# Minibinder variants against an archaeal NurA domain-containing protein

Target, a NurA domain-containing protein from Archaea: MAEEAKELAELKKYLEERVTVLQRELDILRALLKLVDEALSKASFKPAFELLEPQPSAEENVMLVASRNGRVLGRMYVGPDYVRIEPSPEIAFDVNTPPFKAFFIDKVLEPMKAKDREAAEKGLLDPDRVMDYYVHTEGDILRYVLVKNVVDERRVRELRSAIRWTFERMLERMKR

Starting binder: SYEGMTPEERKIAETIEWMQDFLQEYGEDQPEDVDEMFFRILRAAERALAEGDLERADRLVTKAMSRIH

The two are predicted to dock like this:
């Protein structure tokens, strides 16, 4: 009994030390990313979209993207004026797999952007509030989709339903 | 069937089928967001495709989705 409590106290101390080290490493990596971003801003080859990428925040609501049979395909992080869609880390969705480009990009995101552009041209929407999106990949594998200037709950529901449908169809193509 | 279609015709035909399947699923989850007009527009897109009017077929598919946005 006393020996078990001592062993748990020693484990707790070890875990606390590991947490502290990992937190410091995280701080260092964040600082290094900032420096890399600054260097990329000065280079002619900087990714233009990084200036549009929102930072994760405590104000995000998380919505699961689950197939009709309950399998988690990804998560949607809904912020005040943006949506970030992340596929489940255990699923390697190749962005070249239909219907990702031909449906989700071309028939959901691009028309939504075009509708906002038309409204802005008519003076009904601030040009800075036109919906835009960014698809981040590592190689061909989808890491996230960021959709900016989305405040309408109906658009959020549409995006959730569209990405769920898209991921389900992509997964079916991968299993066939 | 897509047999005898050009790659561009096949893409549009496939997109129409995907759109119909998506809208049926979305209409089950959100019945107030989907009405019969969506499907009428997609049937018009199928007719435009059959007539070889690829630009009109693509615009009609896009129009059907824009009713949600």
């Amino acid at each position: 009994m006393a020996e078990e409590a001592k062993e748990l106290a020693e484990l707790k101390k070890y875990l606390e030390e590991r947490v502290t080290v990992l937190q410091r490493e995280l701080d260092i990596l964040r600082a290094l990313l900032k420096l890399v971003d600054e260097a990329l801003s000065k280079a002619s080859f900087k990714p233009a979209f990084e200036l549009l990428e929102p930072q994760p925040s405590a104000e995000e609501n998380v919505m699961l993207v689950a197939s009709r049979n309950g399998r988690v395909l990804g998560r949607m992080y809904v912020g005040p004026d943006y949506v970030r869609i992340e596929p489940s880390p255990e699923i390697a969705f190749d962005v070249n797999t239909p219907p990702f480009k031909a449906f989700f990009i071309d028939k959901v995101l691009e028309p939504m952007k075009a509708k906002d552009r038309e409204a802005a041209e008519k003076g009904l929407l601030d040009p800075d509030r036109v919906m835009d999106y960014y698809v981040h990949t590592e190689g061909d594998i989808l890491r996230y989709v960021l959709v900016k200037n989305v405040v309408d709950e109906r658009r959020v529901r549409e995006l959730r339903s569209a990405i769920r449908w898209t991921f389900e169809r992509m997964l079916e193509r991968m299993k066939r | 069937s897509y047999e005898g279609m050009t790659p561009e015709e096949r893409k549009i035909a496939e997109t129409i089928e995907w759109m119909q399947d998506f809208l049926q699923e979305y209409g089950e989850d959100q019945p107030e967001d989907v009405d019969e007009m969506f499907f009428r527009i997609l049937r018009a897109a199928e007719r435009a495709l059959a007539e070889g009017d690829l630009e009109r077929a693509d615009r009609l598919v896009t129009k059907a989705m824009s009713r949600i946005h």

Nothing here rests on measurement; every structure and every effect on binding is a computed prediction.

1. F22D came out far behind the starting design in the prediction. Binder Phe22, on helix 1, had nestled against target Phe103, Ser161, Ala162 and Trp165, whereas the aspartate variant could not be placed reliably on the target. A short, charged side chain is probably a poor match for this largely nonpolar patch. The start remained the working design.

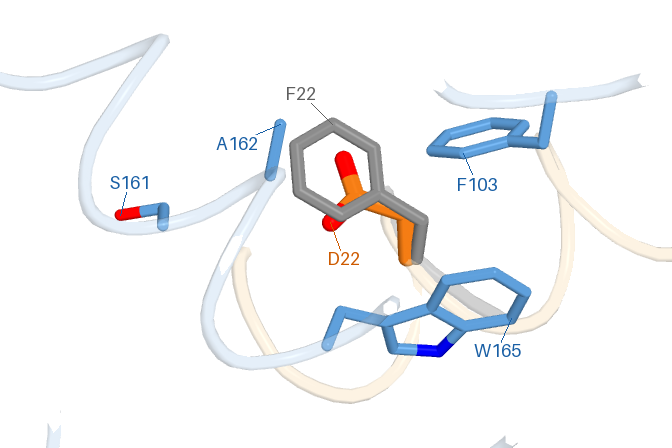
F22D laid onto the earlier pose beside target Phe103, Ser161, Ala162 and Trp165, with the old side chain gray, the new one orange and target residues blue. Here and below, any dashes link polar atoms that lie close in one sampled model; the text counts only contacts that most of the models share.

2. T15I improved predicted binding and was carried forward. Both threonine and isoleucine at this helix 1 position lay against target Lys107, and isoleucine may offer a better surface to the hydrocarbon stem of that lysine. Elsewhere, binder His69 traded its packing against target Val108 for contact with Arg155.

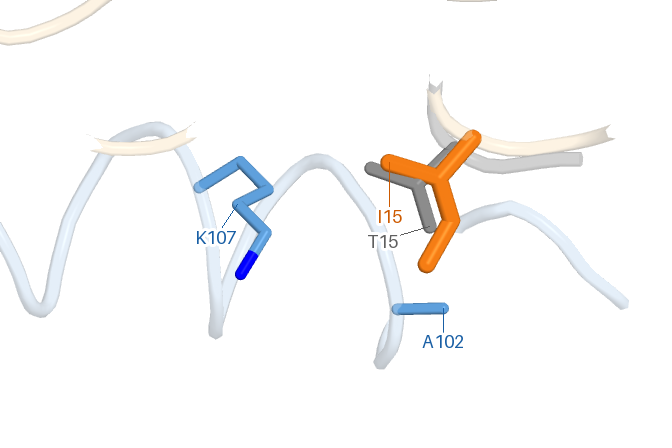
T15I with target Ala102 and Lys107.

3. With D58Q, the modelled interface deteriorated sharply, and the substitution was dropped. Binder Asp58, on helix 3, had formed a salt bridge with target Lys107; with glutamine, no dependable bound arrangement emerged. An amide can make hydrogen bonds but is neutral, which suggests that the negative charge mattered.

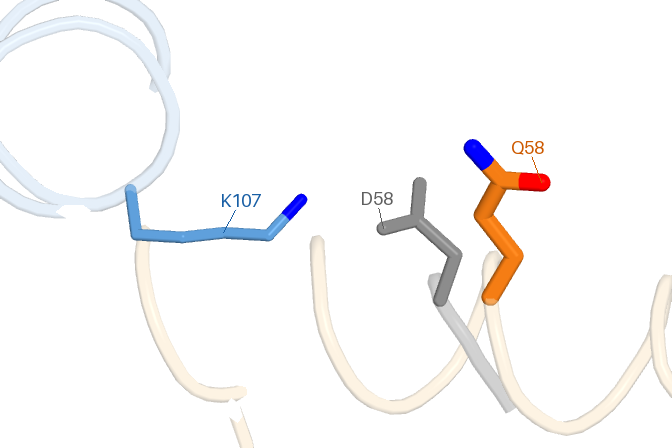
D58Q laid onto the earlier pose, with target Lys107.

4. H69R left predicted binding about unchanged, so histidine stayed. At the binder's C-terminus, His69 had touched target Pro111, Met112, Arg155 and Glu158, with hydrogen bonds to Glu158, to the Met112 backbone and, through its own backbone, to Lys115. Arginine only grazed Lys115 and Arg155, so those terminal contacts apparently contributed little.

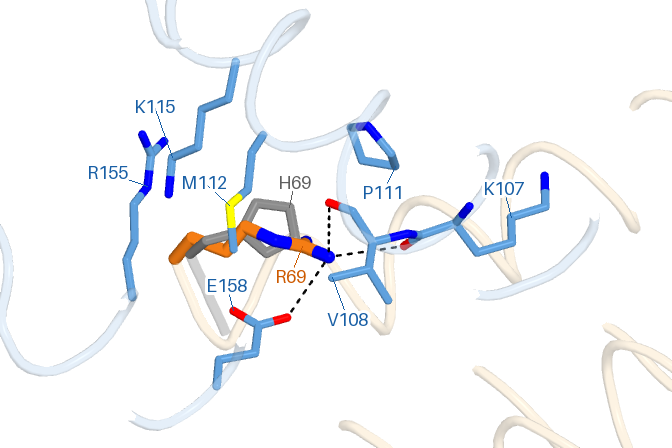
H69R with target residues including Pro111, Met112, Lys115, Arg155 and Glu158.

5. The F22L variant was predicted to bind far worse than the working design and was set aside. Phenylalanine had rested against target Phe103, Ser161, Ala162 and Trp165, but with leucine the binder's placement became uncertain. Since leucine is also hydrophobic, the patch seems to need the size or flat face of the ring as well.

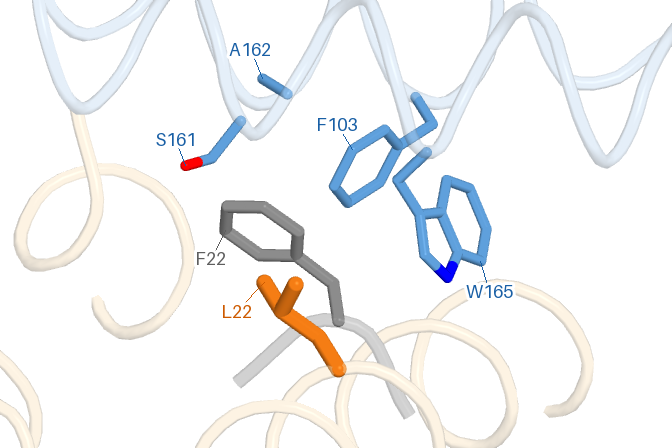
F22L laid onto the earlier pose, with target Phe103, Ser161, Ala162 and Trp165.

6. I68L came out ahead in the prediction, making T15I/I68L the working design. This helix 3 residue leaned on target Glu158 before and after. Binder Asp29 gained a salt bridge with target Arg68, while binder His69 left target Arg155, regained its packing against Val108 and hydrogen-bonded to the Lys107 backbone. Leucine suits a helix better than β-branched isoleucine and may have settled the end of this one.

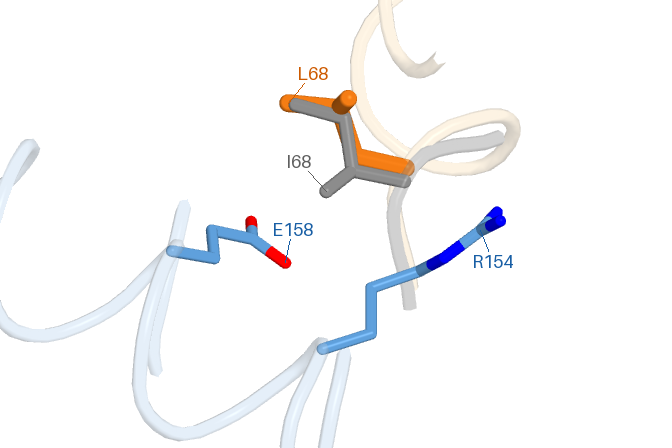
I68L with target Arg154 and Glu158.

7. D33Q was predicted to weaken binding greatly and was not kept. From the loop after helix 1, binder Asp33 had formed salt bridges with target Arg154 and Arg157; glutamine made only a hydrogen bond to Arg154. The binder shifted, taking its Trp18 away from target Pro98, Pro99 and Ala102. New contacts, including a salt bridge between binder Glu17 and target Arg169, did not compensate. The charge at position 33 probably helped hold the binder in register.

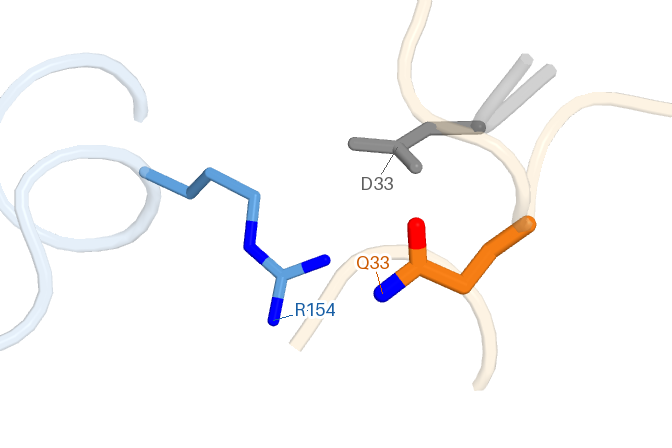
D33Q with target Arg154, the old binder laid onto the new pose.

8. L68V reduced predicted binding, and leucine was retained. Valine still touched target Glu158 and added a hydrogen bond from its backbone to target Arg154, so the contacts do not explain the loss. Both β-branched residues at this position, isoleucine and valine, trailed leucine, consistent with an effect of shape or helix preference.

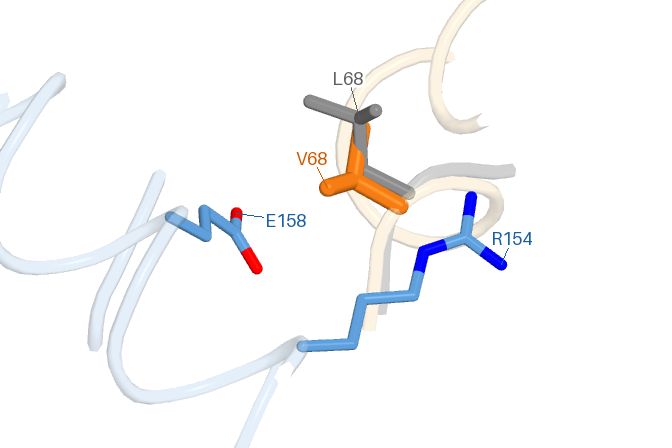
L68V with target Arg154 and Glu158.

9. Q30W fell far behind the working design in the prediction and was discarded. Binder Gln30, in the loop after helix 1, had lain along target Arg157, whereas tryptophan lay against Arg154. Among other changes, binder Tyr26 lost its contact with target Glu158, and binder Asp29 its salt bridge with target Arg68. Leaving Arg157 may have unsettled this polar part of the interface.

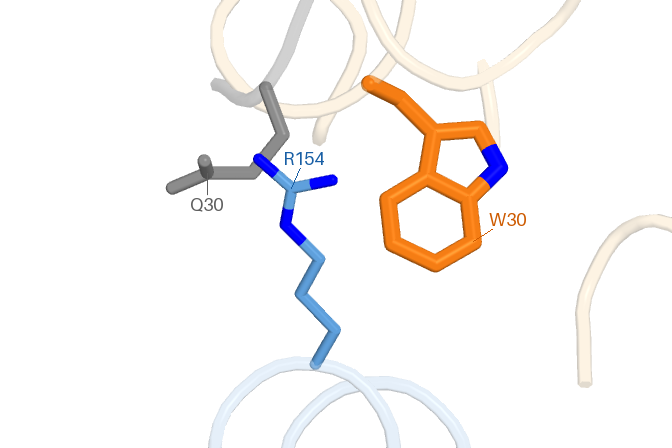
Q30W with target Arg154, the old binder laid onto the new pose.

10. W18V greatly reduced predicted binding and was not carried forward. On helix 1, binder Trp18 had spread across target Pro98, Pro99, Ala102, Phe103 and Trp165. The valine variant gave no trustworthy model of the complex, presumably because so small a side chain cannot cover this broad nonpolar surface.

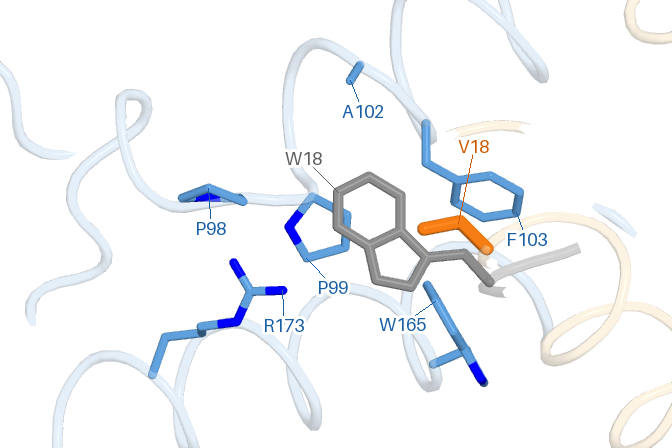
W18V with target Pro98, Pro99, Ala102, Phe103, Trp165 and Arg173.

11. With Q30R, the design was predicted to bind far worse, so glutamine stayed. The contact with target Arg157 disappeared, and the new arginine found no lasting partner. The binder moved, its Trp18 leaving target Pro98, Pro99 and Ala102 for Glu158 and Ser161. Repulsion from the target's arginines may have contributed, but neutral tryptophan had also fared badly, suggesting that position 30 has little tolerance for larger side chains.

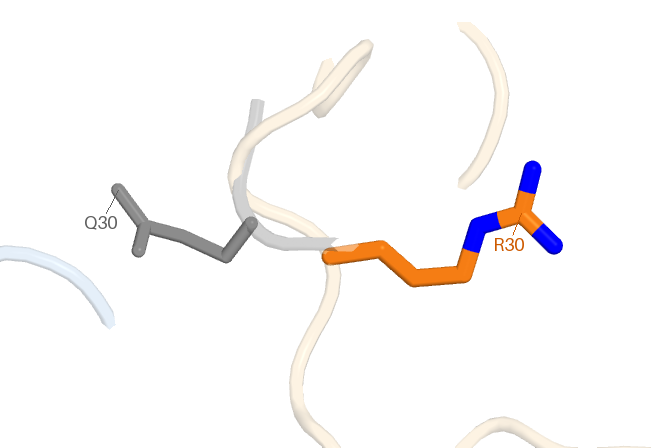
Q30R, the old binder laid onto the new pose, with no target residue near enough to draw.

12. The modelled interface deteriorated with W18Y, and tryptophan was retained. Tyrosine kept contact with target Phe103 and Trp165 and reached Ser161 and Ala162, hydrogen-bonding to the serine, but gave up Pro98, Pro99 and Ala102. The loss was milder than with valine, as would be expected if a smaller aromatic ring replaced only part of the indole's coverage.

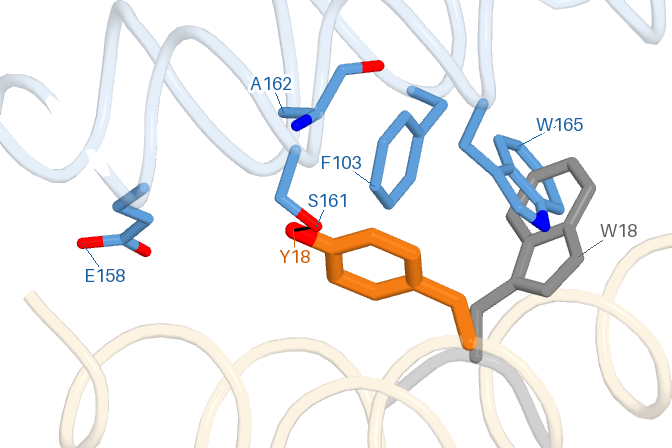
W18Y with target Phe103, Glu158, Ser161, Ala162 and Trp165, the old binder laid onto the new pose.

13. F22L, this time on the T15I/I68L working design, again came out far behind in the prediction and was dropped. Without the ring that had sat against target Phe103, Ser161, Ala162 and Trp165, the binder had no well-defined position. Leucine at binder position 68 evidently did not ease the dependence on Phe22.

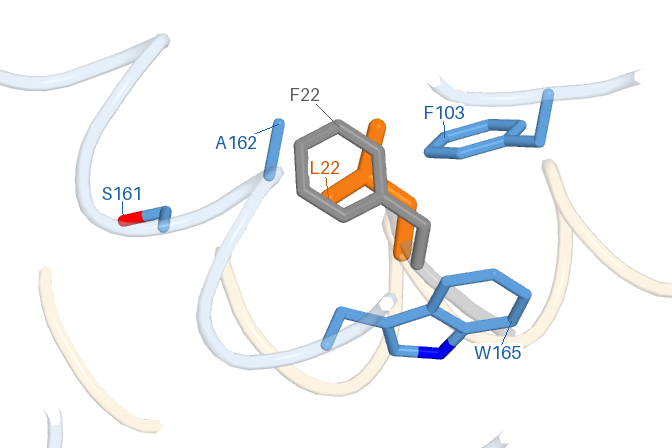
F22L laid onto the earlier pose, beside target Phe103, Ser161, Ala162 and Trp165.

14. H69Q made no clear difference to predicted binding, and the working design stood. Glutamine kept histidine's contact with target Met112 and its hydrogen bond to Glu158, and bonded to the backbone of Val108 instead of Lys107. Contacts with target Pro111 and Lys115 were lost, as was the salt bridge between binder Glu25 and target Arg68. As with arginine, the terminal position appeared tolerant.

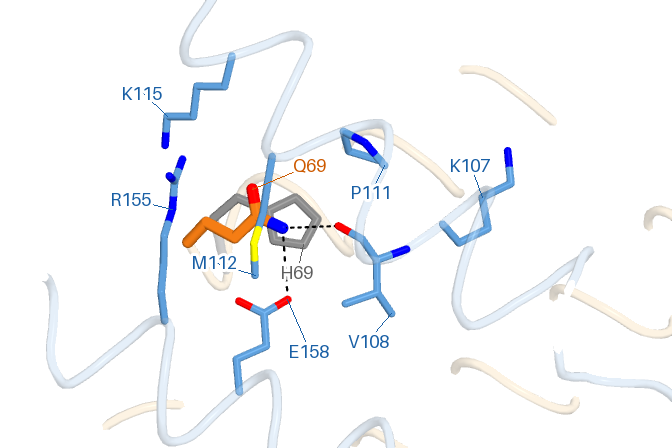
H69Q with target residues including Lys107, Val108, Pro111, Met112, Lys115 and Glu158.

15. M19A was predicted to strengthen binding greatly and was kept. Binder Met19, on helix 1, had pressed against target Phe103, which alanine only brushed. Binder Met65 now reached Phe103, binder Ile15 took over the contact with target Ala102 from binder Trp18, and the backbone of binder Asp58 gained a hydrogen bond to target Lys107. Removing a long, flexible side chain may have let helices 1 and 3 seat more closely on the target.

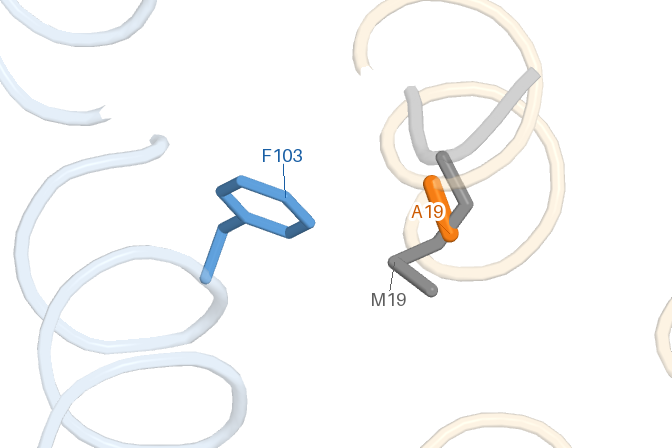
M19A with target Phe103.

The best design overall was T15I/M19A/I68L, which was predicted to bind far better than the start and had a confidently modelled interface.

Final binder: SYEGMTPEERKIAEIIEWAQDFLQEYGEDQPEDVDEMFFRILRAAERALAEGDLERADRLVTKAMSRLH

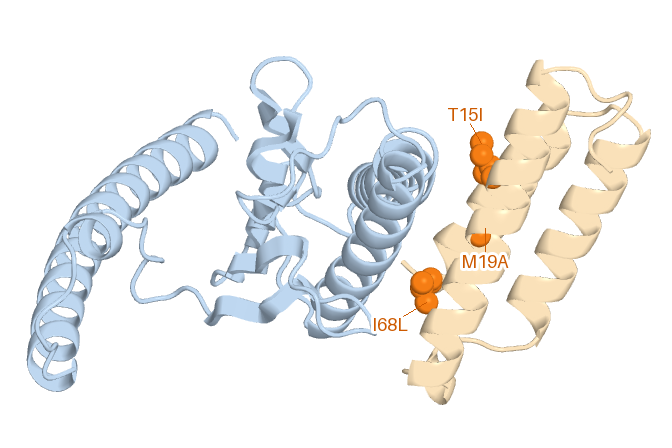
The whole final complex, with the target pale blue, the binder pale orange and the T15I/M19A/I68L side chains as orange spheres.

Against this target, the predictions favor large aromatic residues on binder helix 1: tryptophan at position 18, over target Pro98, Pro99, Phe103 and Trp165, and phenylalanine at 22, against target Phe103, Ser161, Ala162 and Trp165. Beside them, they favor nonpolar isoleucine at 15 and a small residue, alanine, at 19. Around this core, the modelled interface relies on acidic side chains facing basic ones, with binder Asp58 at target Lys107 and binder Asp33 near target Arg154 and Arg157. Glutamine is preferred at binder position 30 and leucine at 68, while position 69 accepted histidine, arginine or glutamine about equally. The predictions argue against shrinking the binder's aromatics at 18 and 22, neutralizing its aspartates at 33 and 58, placing a bulky or positive residue at 30, and using a β-branched one at 68.